Editing a minibinder against a dioxygenase LigA subunit domain

The starting design was a 93-residue minibinder that set two helices against an extradiol ring-cleavage dioxygenase LigAB LigA subunit domain-containing protein from Gammaproteobacteria. All structures were computer models, and effects on binding were predicted from their interfaces, not measured.

Target sequence: MTDLLVEYVLELNSNPEALAAHEANPEQAARDFGLDEADIQLILDQDVAEIQKRCDSSPIDTKGTMIMFFKP

Starting binder: SLSRKEIIREKLEALMTQLRSRVMSLEAKIKAKLAGDPAKAKEAVIDMKDEGNQIYIEINTALKAIDDISDDELEKMIKSFEKKMKKLEKKYN

Predicted complex (target, then binder):
Amino acid sequence: MTDLLVEYVLELNSNPEALAAHEANPEQAARDFGLDEADIQLILDQDVAEIQKRCDSSPIDTKGTMIMFFKP
Amino acid sequence: SLSRKEIIREKLEALMTQLRSRVMSLEAKIKAKLAGDPAKAKEAVIDMKDEGNQIYIEINTALKAIDDISDDELEKMIKSFEKKMKKLEKKYN
């Protein structure tokens, strides 16, 4: 049982192809990864504070993970 | 022609791109510098990335609140962000 939003952030941090897809079309990349509409909206709104809060609350260790991939 | 606010927006966006690039460069430099001690290298990279992420959150927060902050204050914040990015570089370079 994992938080798919946190998994998406980890994927963007570790996979250059995922990052490129996100930068090209963040809505479609998030949808293709499997995020639900609420989490897709967090991506589109660039709600970095809420996304960071989700990472901090996750049992997955997210130290050294950056939320720096949001660009219009 | 671009308004002053749009120029500030573009600068904040450029700083976010620069920060991403600097973090990637610093990761490579840390790994090269500490190649003989992988555990120490990993710890330093994690610490550097956590510090970089904090700066990134601050820049993004300013960008999202751009219409609620005066241009004068935003320009002061940009100088502060640039200083923090230089300090990050010095600490881990």
């Amino acid at each position: 049982m994992t938080d798919l939003l946190v998994e998406y952030v980890l994927e963007l941090n570790s996979n250059p192809e995922a990052l490129a897809a996100h930068e090209a079309n963040p809505e479609q990349a998030a949808r293709d990864f499997g995020l639900d509409e609420a989490d897709i909206q967090l991506i589109l709104d660039q709600d970095v504070a809420e996304i960071q809060k989700r990472c901090d609350s996750s049992p997955i260790d997210t130290k050294g993970t950056m939320i720096m991939f949001f660009k219009p | 022609s671009l308004s002053r606010k749009e120029i500030i927006r573009e600068k904040l966006e450029a700083l976010m791109t620069q920060l991403r690039s600097r973090v990637m460069s610093l990761e490579a430099k840390i790994k090269a510098k500490l190649a003989g001690d992988p555990a120490k290298a990993k710890e330093a990279v994690i610490d550097m990335k956590d510090e970089g992420n904090q700066i990134y959150i601050e820049i993004n927060t300013a960008l999202k609140a751009i219409d609620d902050i005066s241009d004068d204050e935003l320009e002061k914040m940009i100088k502060s962000f640039e200083k923090k990015m230089k300090k990050l570089e010095k600490k881990y370079n």

The binder's first helix met target M66, M68 and P72 and reached E23. Its second helix followed the target loop from K63 to F70 and also touched the region from D45 to Q52. Each variant was compared with the parent, the best design up to that point. Edits always refer to binder residues.

Variant N53A+Y56F changed the middle of the second helix. N53 had touched target M66 and hydrogen-bonded to Q52 and the I67 backbone, while Y56 lay against target I67 and M68 and bonded to the F70 backbone. The variant ranked lower and could not be placed reliably on the target. Both edits removed polar groups, so lost hydrogen bonds were a plausible cause.

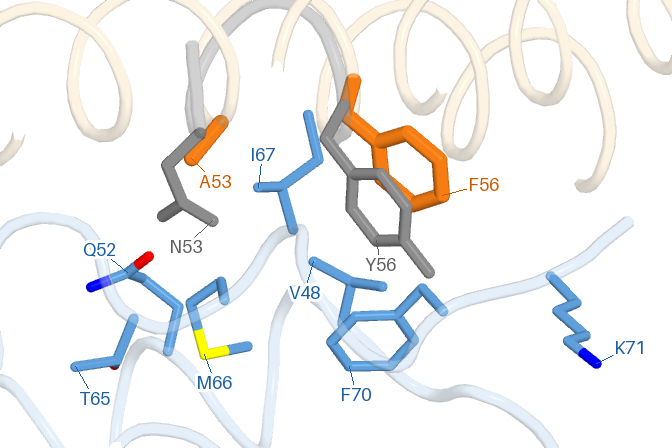
Y56F and N53A near target Q52, I67 and F70, with old side chains gray, new ones orange and target residues blue. Dashes in these pictures mark polar contacts in a single prediction; only those that persist from model to model count as bonds in the text.

In I46T+D50S, the old isoleucine had touched target K63 and G64, and the aspartate had formed a salt bridge with K63 and a hydrogen bond to the G64 backbone. Computed binding hardly moved, and the parent stayed. Both new residues touched K63, and binder D47 took up a salt bridge with it, perhaps compensating for the lost one.

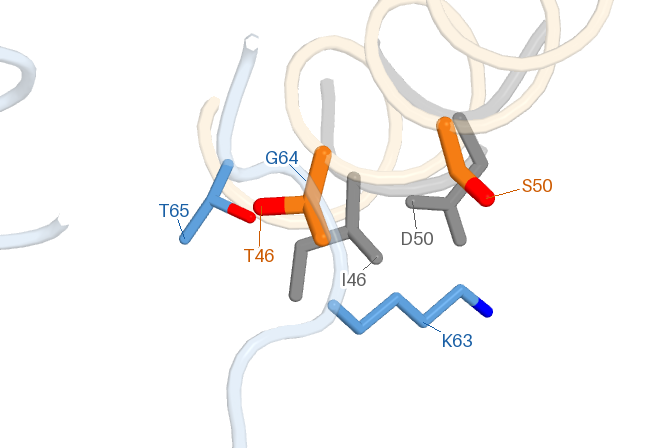
D50S and I46T beside target K63 and G64.

E13A+R20Q altered the first helix, where E13 had touched target P72 and R20 had paired with target E23, rested on M68 and bonded to its backbone. The pair was predicted to be harmless but no gain. A13 still reached P72 and Q20 kept the M68 contacts, suggesting that the salt bridge was dispensable.

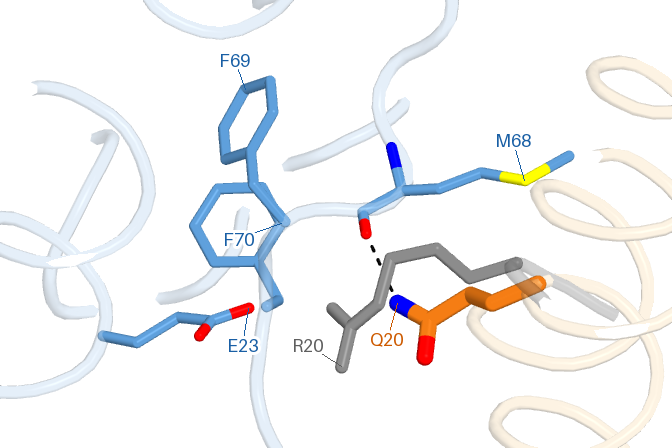
R20Q with target E23 and M68.

L19I+V23T+K49L+N53I combined the asparagine's replacement with edits to L19, which had touched target M68, V23, which had touched M66, and K49, which had lain along G64 and M66. Computed binding went down, and the binder's position became uncertain. Isoleucine could not supply the asparagine's hydrogen bonds, though any of the edits could have contributed.

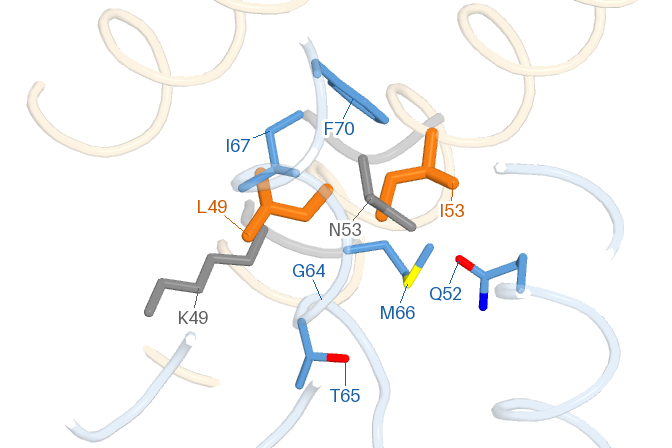
N53I and K49L near target Q52, G64 and M66.

L19F+R20G+D50N+Y56N replaced three residues around target M68, along with the aspartate paired with target K63. This was predicted to diminish binding. No dependable arrangement emerged to explain why, although glycine at binder position 20 may have loosened the helix while uncovering M68.

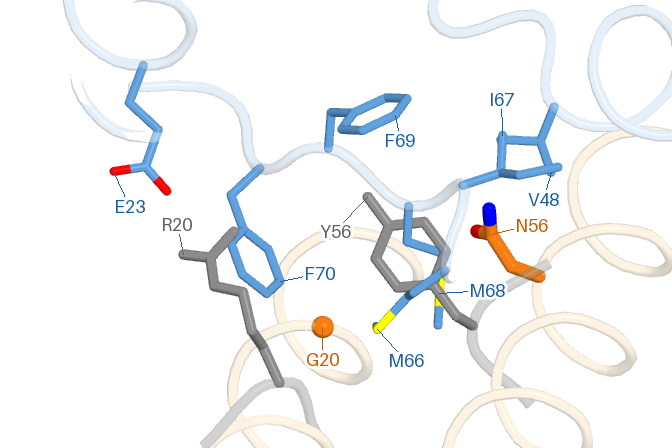
Y56N and R20G around target E23, M68 and F70.

N53I+I57V changed the asparagine bonded to target Q52 and I67 and shortened I57, which had touched target V48 and Q52. The modelled interface deteriorated, leaving no trustworthy contacts to inspect. Position 53 was a common thread with two earlier setbacks, hinting that its amide mattered.

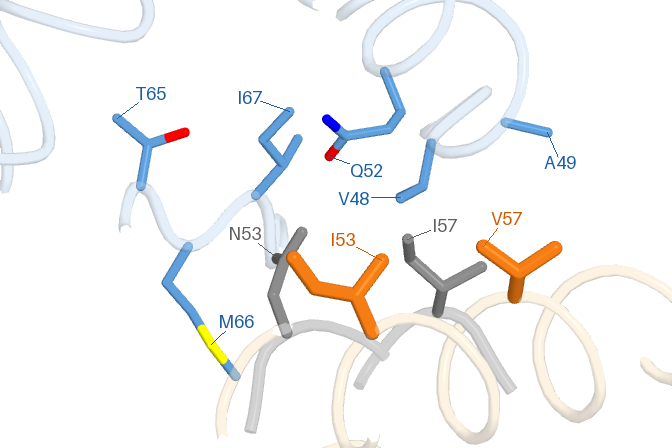
N53I and I57V near target V48, Q52 and I67.

L19F+R20Q+Y56K+I57L again edited the residues around target M68, plus the isoleucine against target V48 and Q52. It ranked below the parent, with its placement unresolved. R20Q had been tolerated before, so suspicion fell on the others, such as a charged lysine beside the hydrophobic target I67 and M68.

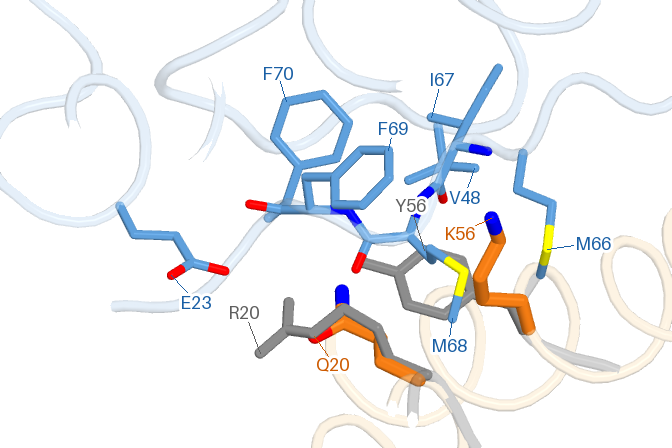
R20Q and Y56K near target E23, I67 and M68, with the variant laid onto the earlier design's pose.

E13D+L19G+G52M+Y56S shortened the side chains that had met target P72, M68 and the I67 to F70 stretch, and enlarged binder G52, which had no stable contact. Computed binding stayed about level, and the edits were not kept. D13 grazed target K71, G19 and M52 made no lasting contact, and S56 touched only M68. Binder M16 moved onto M68, possibly filling in, while I57 lost target V48. Neither L19 nor Y56 appeared indispensable in this combination.

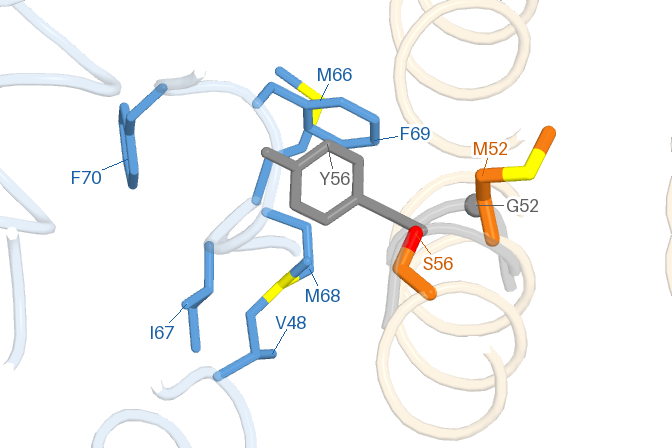
Y56S and G52M near target I67, M68 and F70.

L19M+N53Y replaced the leucine on target M68 and the asparagine bonded to target Q52 and I67. The pair was predicted to be harmful, and the complex was poorly defined. Methionine being a mild substitute for leucine, the likelier cause was a bulky ring unable to reproduce the amide's bonds.

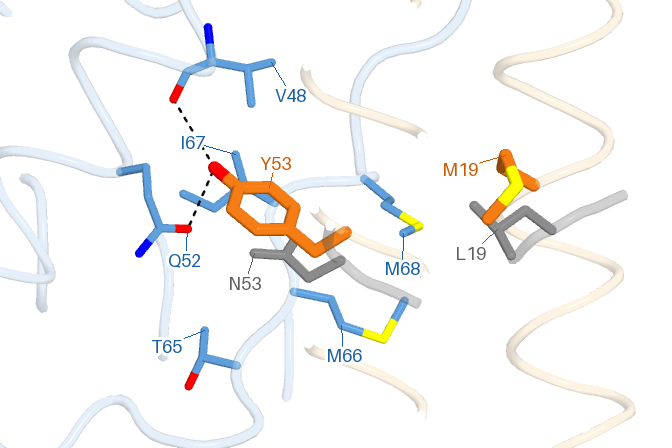
N53Y and L19M with target Q52, I67 and M68.

N53A+Y56R removed that amide again and put arginine in place of the tyrosine spanning target I67, M68 and F70. Computed binding fell, with no convincing fit. Every variant lacking N53 had so far fared poorly, although none changed it alone.

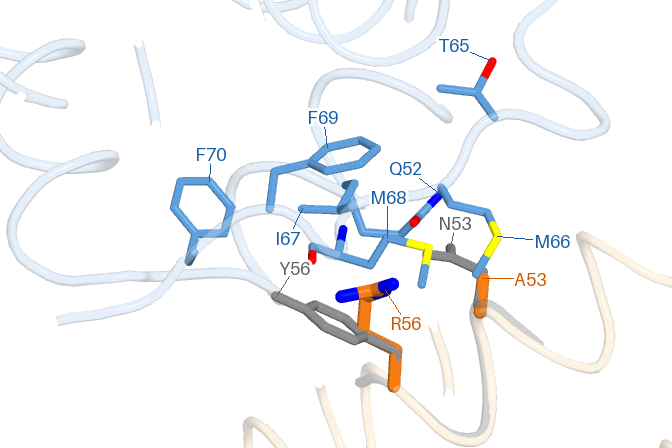
Y56R and N53A near target Q52, I67 and F70, with the variant laid onto the earlier design's pose.

G52A+N60H added a methyl group at the binder's uninvolved glycine and replaced N60, which had touched only target V48. The modelled interface improved greatly, and this variant became the parent. H60 hydrogen-bonded to target Q46 and lay against V48, F70 and P72, while A52 just brushed M68. Binder R20, I57 and L63 gained contacts with target K71, I67 and P72, respectively, as E13 left P72 and I57 left V48. Histidine's polar ring seemed suited to this mixed surface, but alanine may also have steadied the helix, and their shares could not be separated.

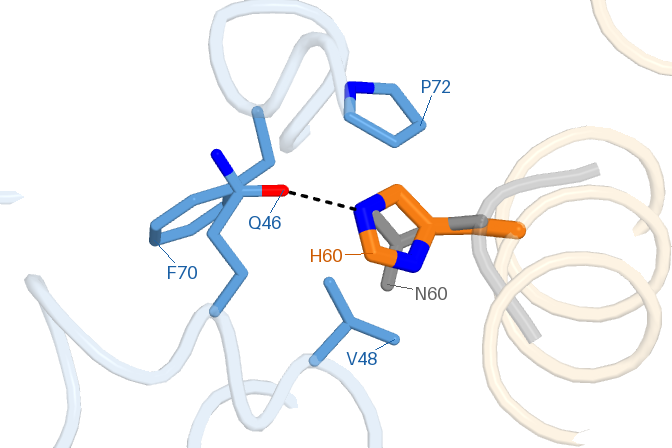
N60H among target Q46, V48, F70 and P72.

K49R+K64W replaced two binder lysines: K49 along target G64 and M66, and K64, now bonded to the backbone of target D45 and Q46. The variant ranked lower. R49 kept its contacts and added hydrogen bonds to target N13 and the G64 backbone, whereas W64 merely leaned on Q46. Losing the backbone bonds at position 64 may have outweighed those gains.

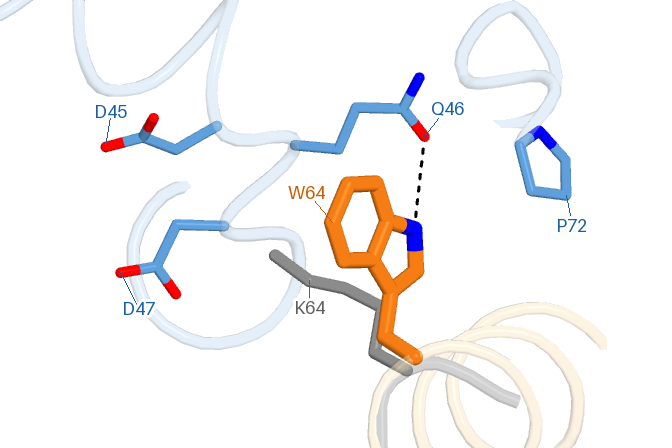
K64W beside target D45 and Q46.

L19E+K49P changed the leucine against target M68 and the lysine against target G64 and M66. Computed binding dropped sharply, and no reliable complex was obtained. Proline probably disrupted the second helix, and a charge beside M68 may have added to the cost.

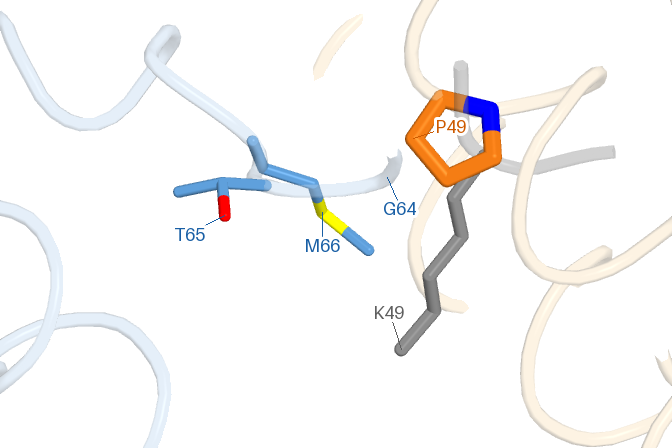
K49P next to target G64 and M66.

N53F+H60Q replaced both the asparagine bonded to target Q52 and I67 and the histidine between target Q46, V48, F70 and P72. It ranked far lower, without a credible placement. Two hydrogen-bonding anchors had probably been disturbed at once.

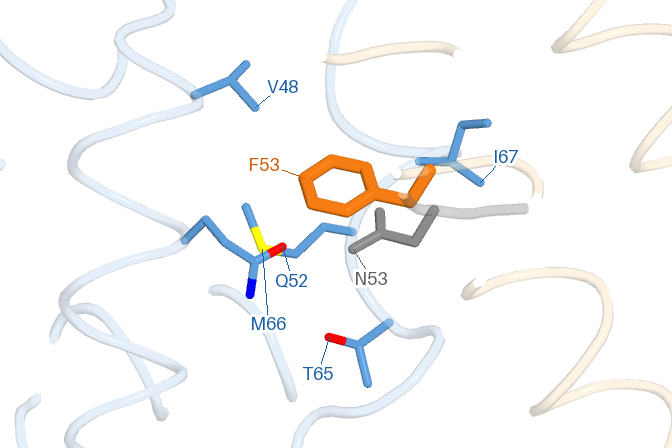
N53F near target Q52, M66 and I67.

Y56F+I57V trimmed the tyrosine, which in this parent touched target I67 and M68 and bonded to the M68 and F70 backbone, and the isoleucine on target Q52 and I67. The pair was predicted to boost binding and was carried forward. F56 nestled against I67, M68 and F70, and V57 kept the isoleucine's partners. Binder R20 now bonded to the M68 and F70 backbone, apparently taking over from the tyrosine, and its charge no longer sat close to target K71. Binder H60 lost F70, and K64 lost its Q46 bond. Both edits had earlier ranked lower alongside changes to N53, which pointed further toward that asparagine, although the parent had also changed.

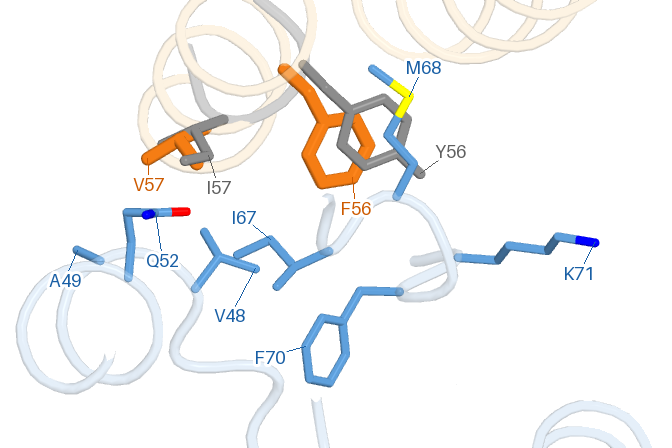
Y56F and I57V with target Q52, I67, M68 and F70.

E13K+I46T+Q54D+K64N edited E13 and Q54, neither in stable contact, I46 on target K63 and G64, and K64, bonded to the target D45 backbone. The set was predicted to be helpful and became the parent. K13 reached target P72, T46 kept the isoleucine's contacts, D54 stayed clear of the target, and N64 bonded to the Q46 backbone. Binder V57 also gained target V48. These small additions may have accumulated, but no single edit could be credited.

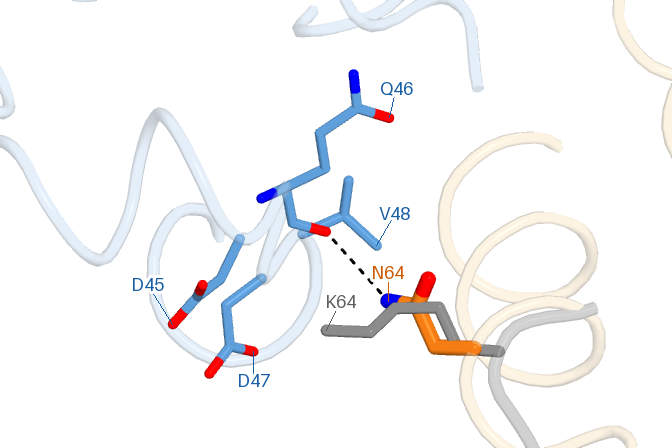
K64N beside target D45 and Q46.

That variant was the best overall, ranking far higher than the start with a confidently modelled interface. It carried E13K+I46T+G52A+Q54D+Y56F+I57V+N60H+K64N.

Final binder: SLSRKEIIREKLKALMTQLRSRVMSLEAKIKAKLAGDPAKAKEAVTDMKDEANDIFVEIHTALNAIDDISDDELEKMIKSFEKKMKKLEKKYN

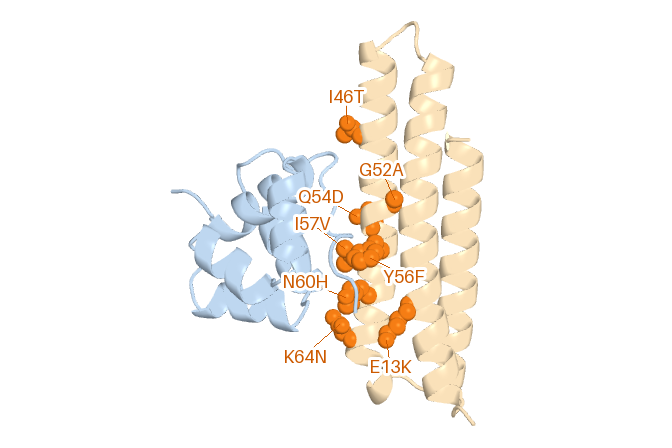
The final complex, with the target pale blue, the binder pale orange and side chains that differ from the start as orange spheres.

Overall, the predictions favored a binder that combined nonpolar cover for target M66, I67, M68, F70 and P72 with hydrogen bonds to the loop's backbone. At the center they favored asparagine at binder position 53, bonding to target Q52 and I67, with phenylalanine at 56 and valine at 57 beside it and arginine at 20 serving the M68 and F70 backbone. The largest gain came with alanine at 52 and histidine at 60, whose ring met target Q46, V48 and P72. Position 64 appeared to suit a polar side chain that could reach the target backbone near Q46. Binder positions 13, 46 and 50 were more forgiving, with an aspartate at 47 available to pair with target K63. The predictions argued against nonpolar or aromatic replacements for N53, proline within the second helix and tryptophan at 64, and possibly against a new charge at 19 or 56, though each was tested only alongside other edits.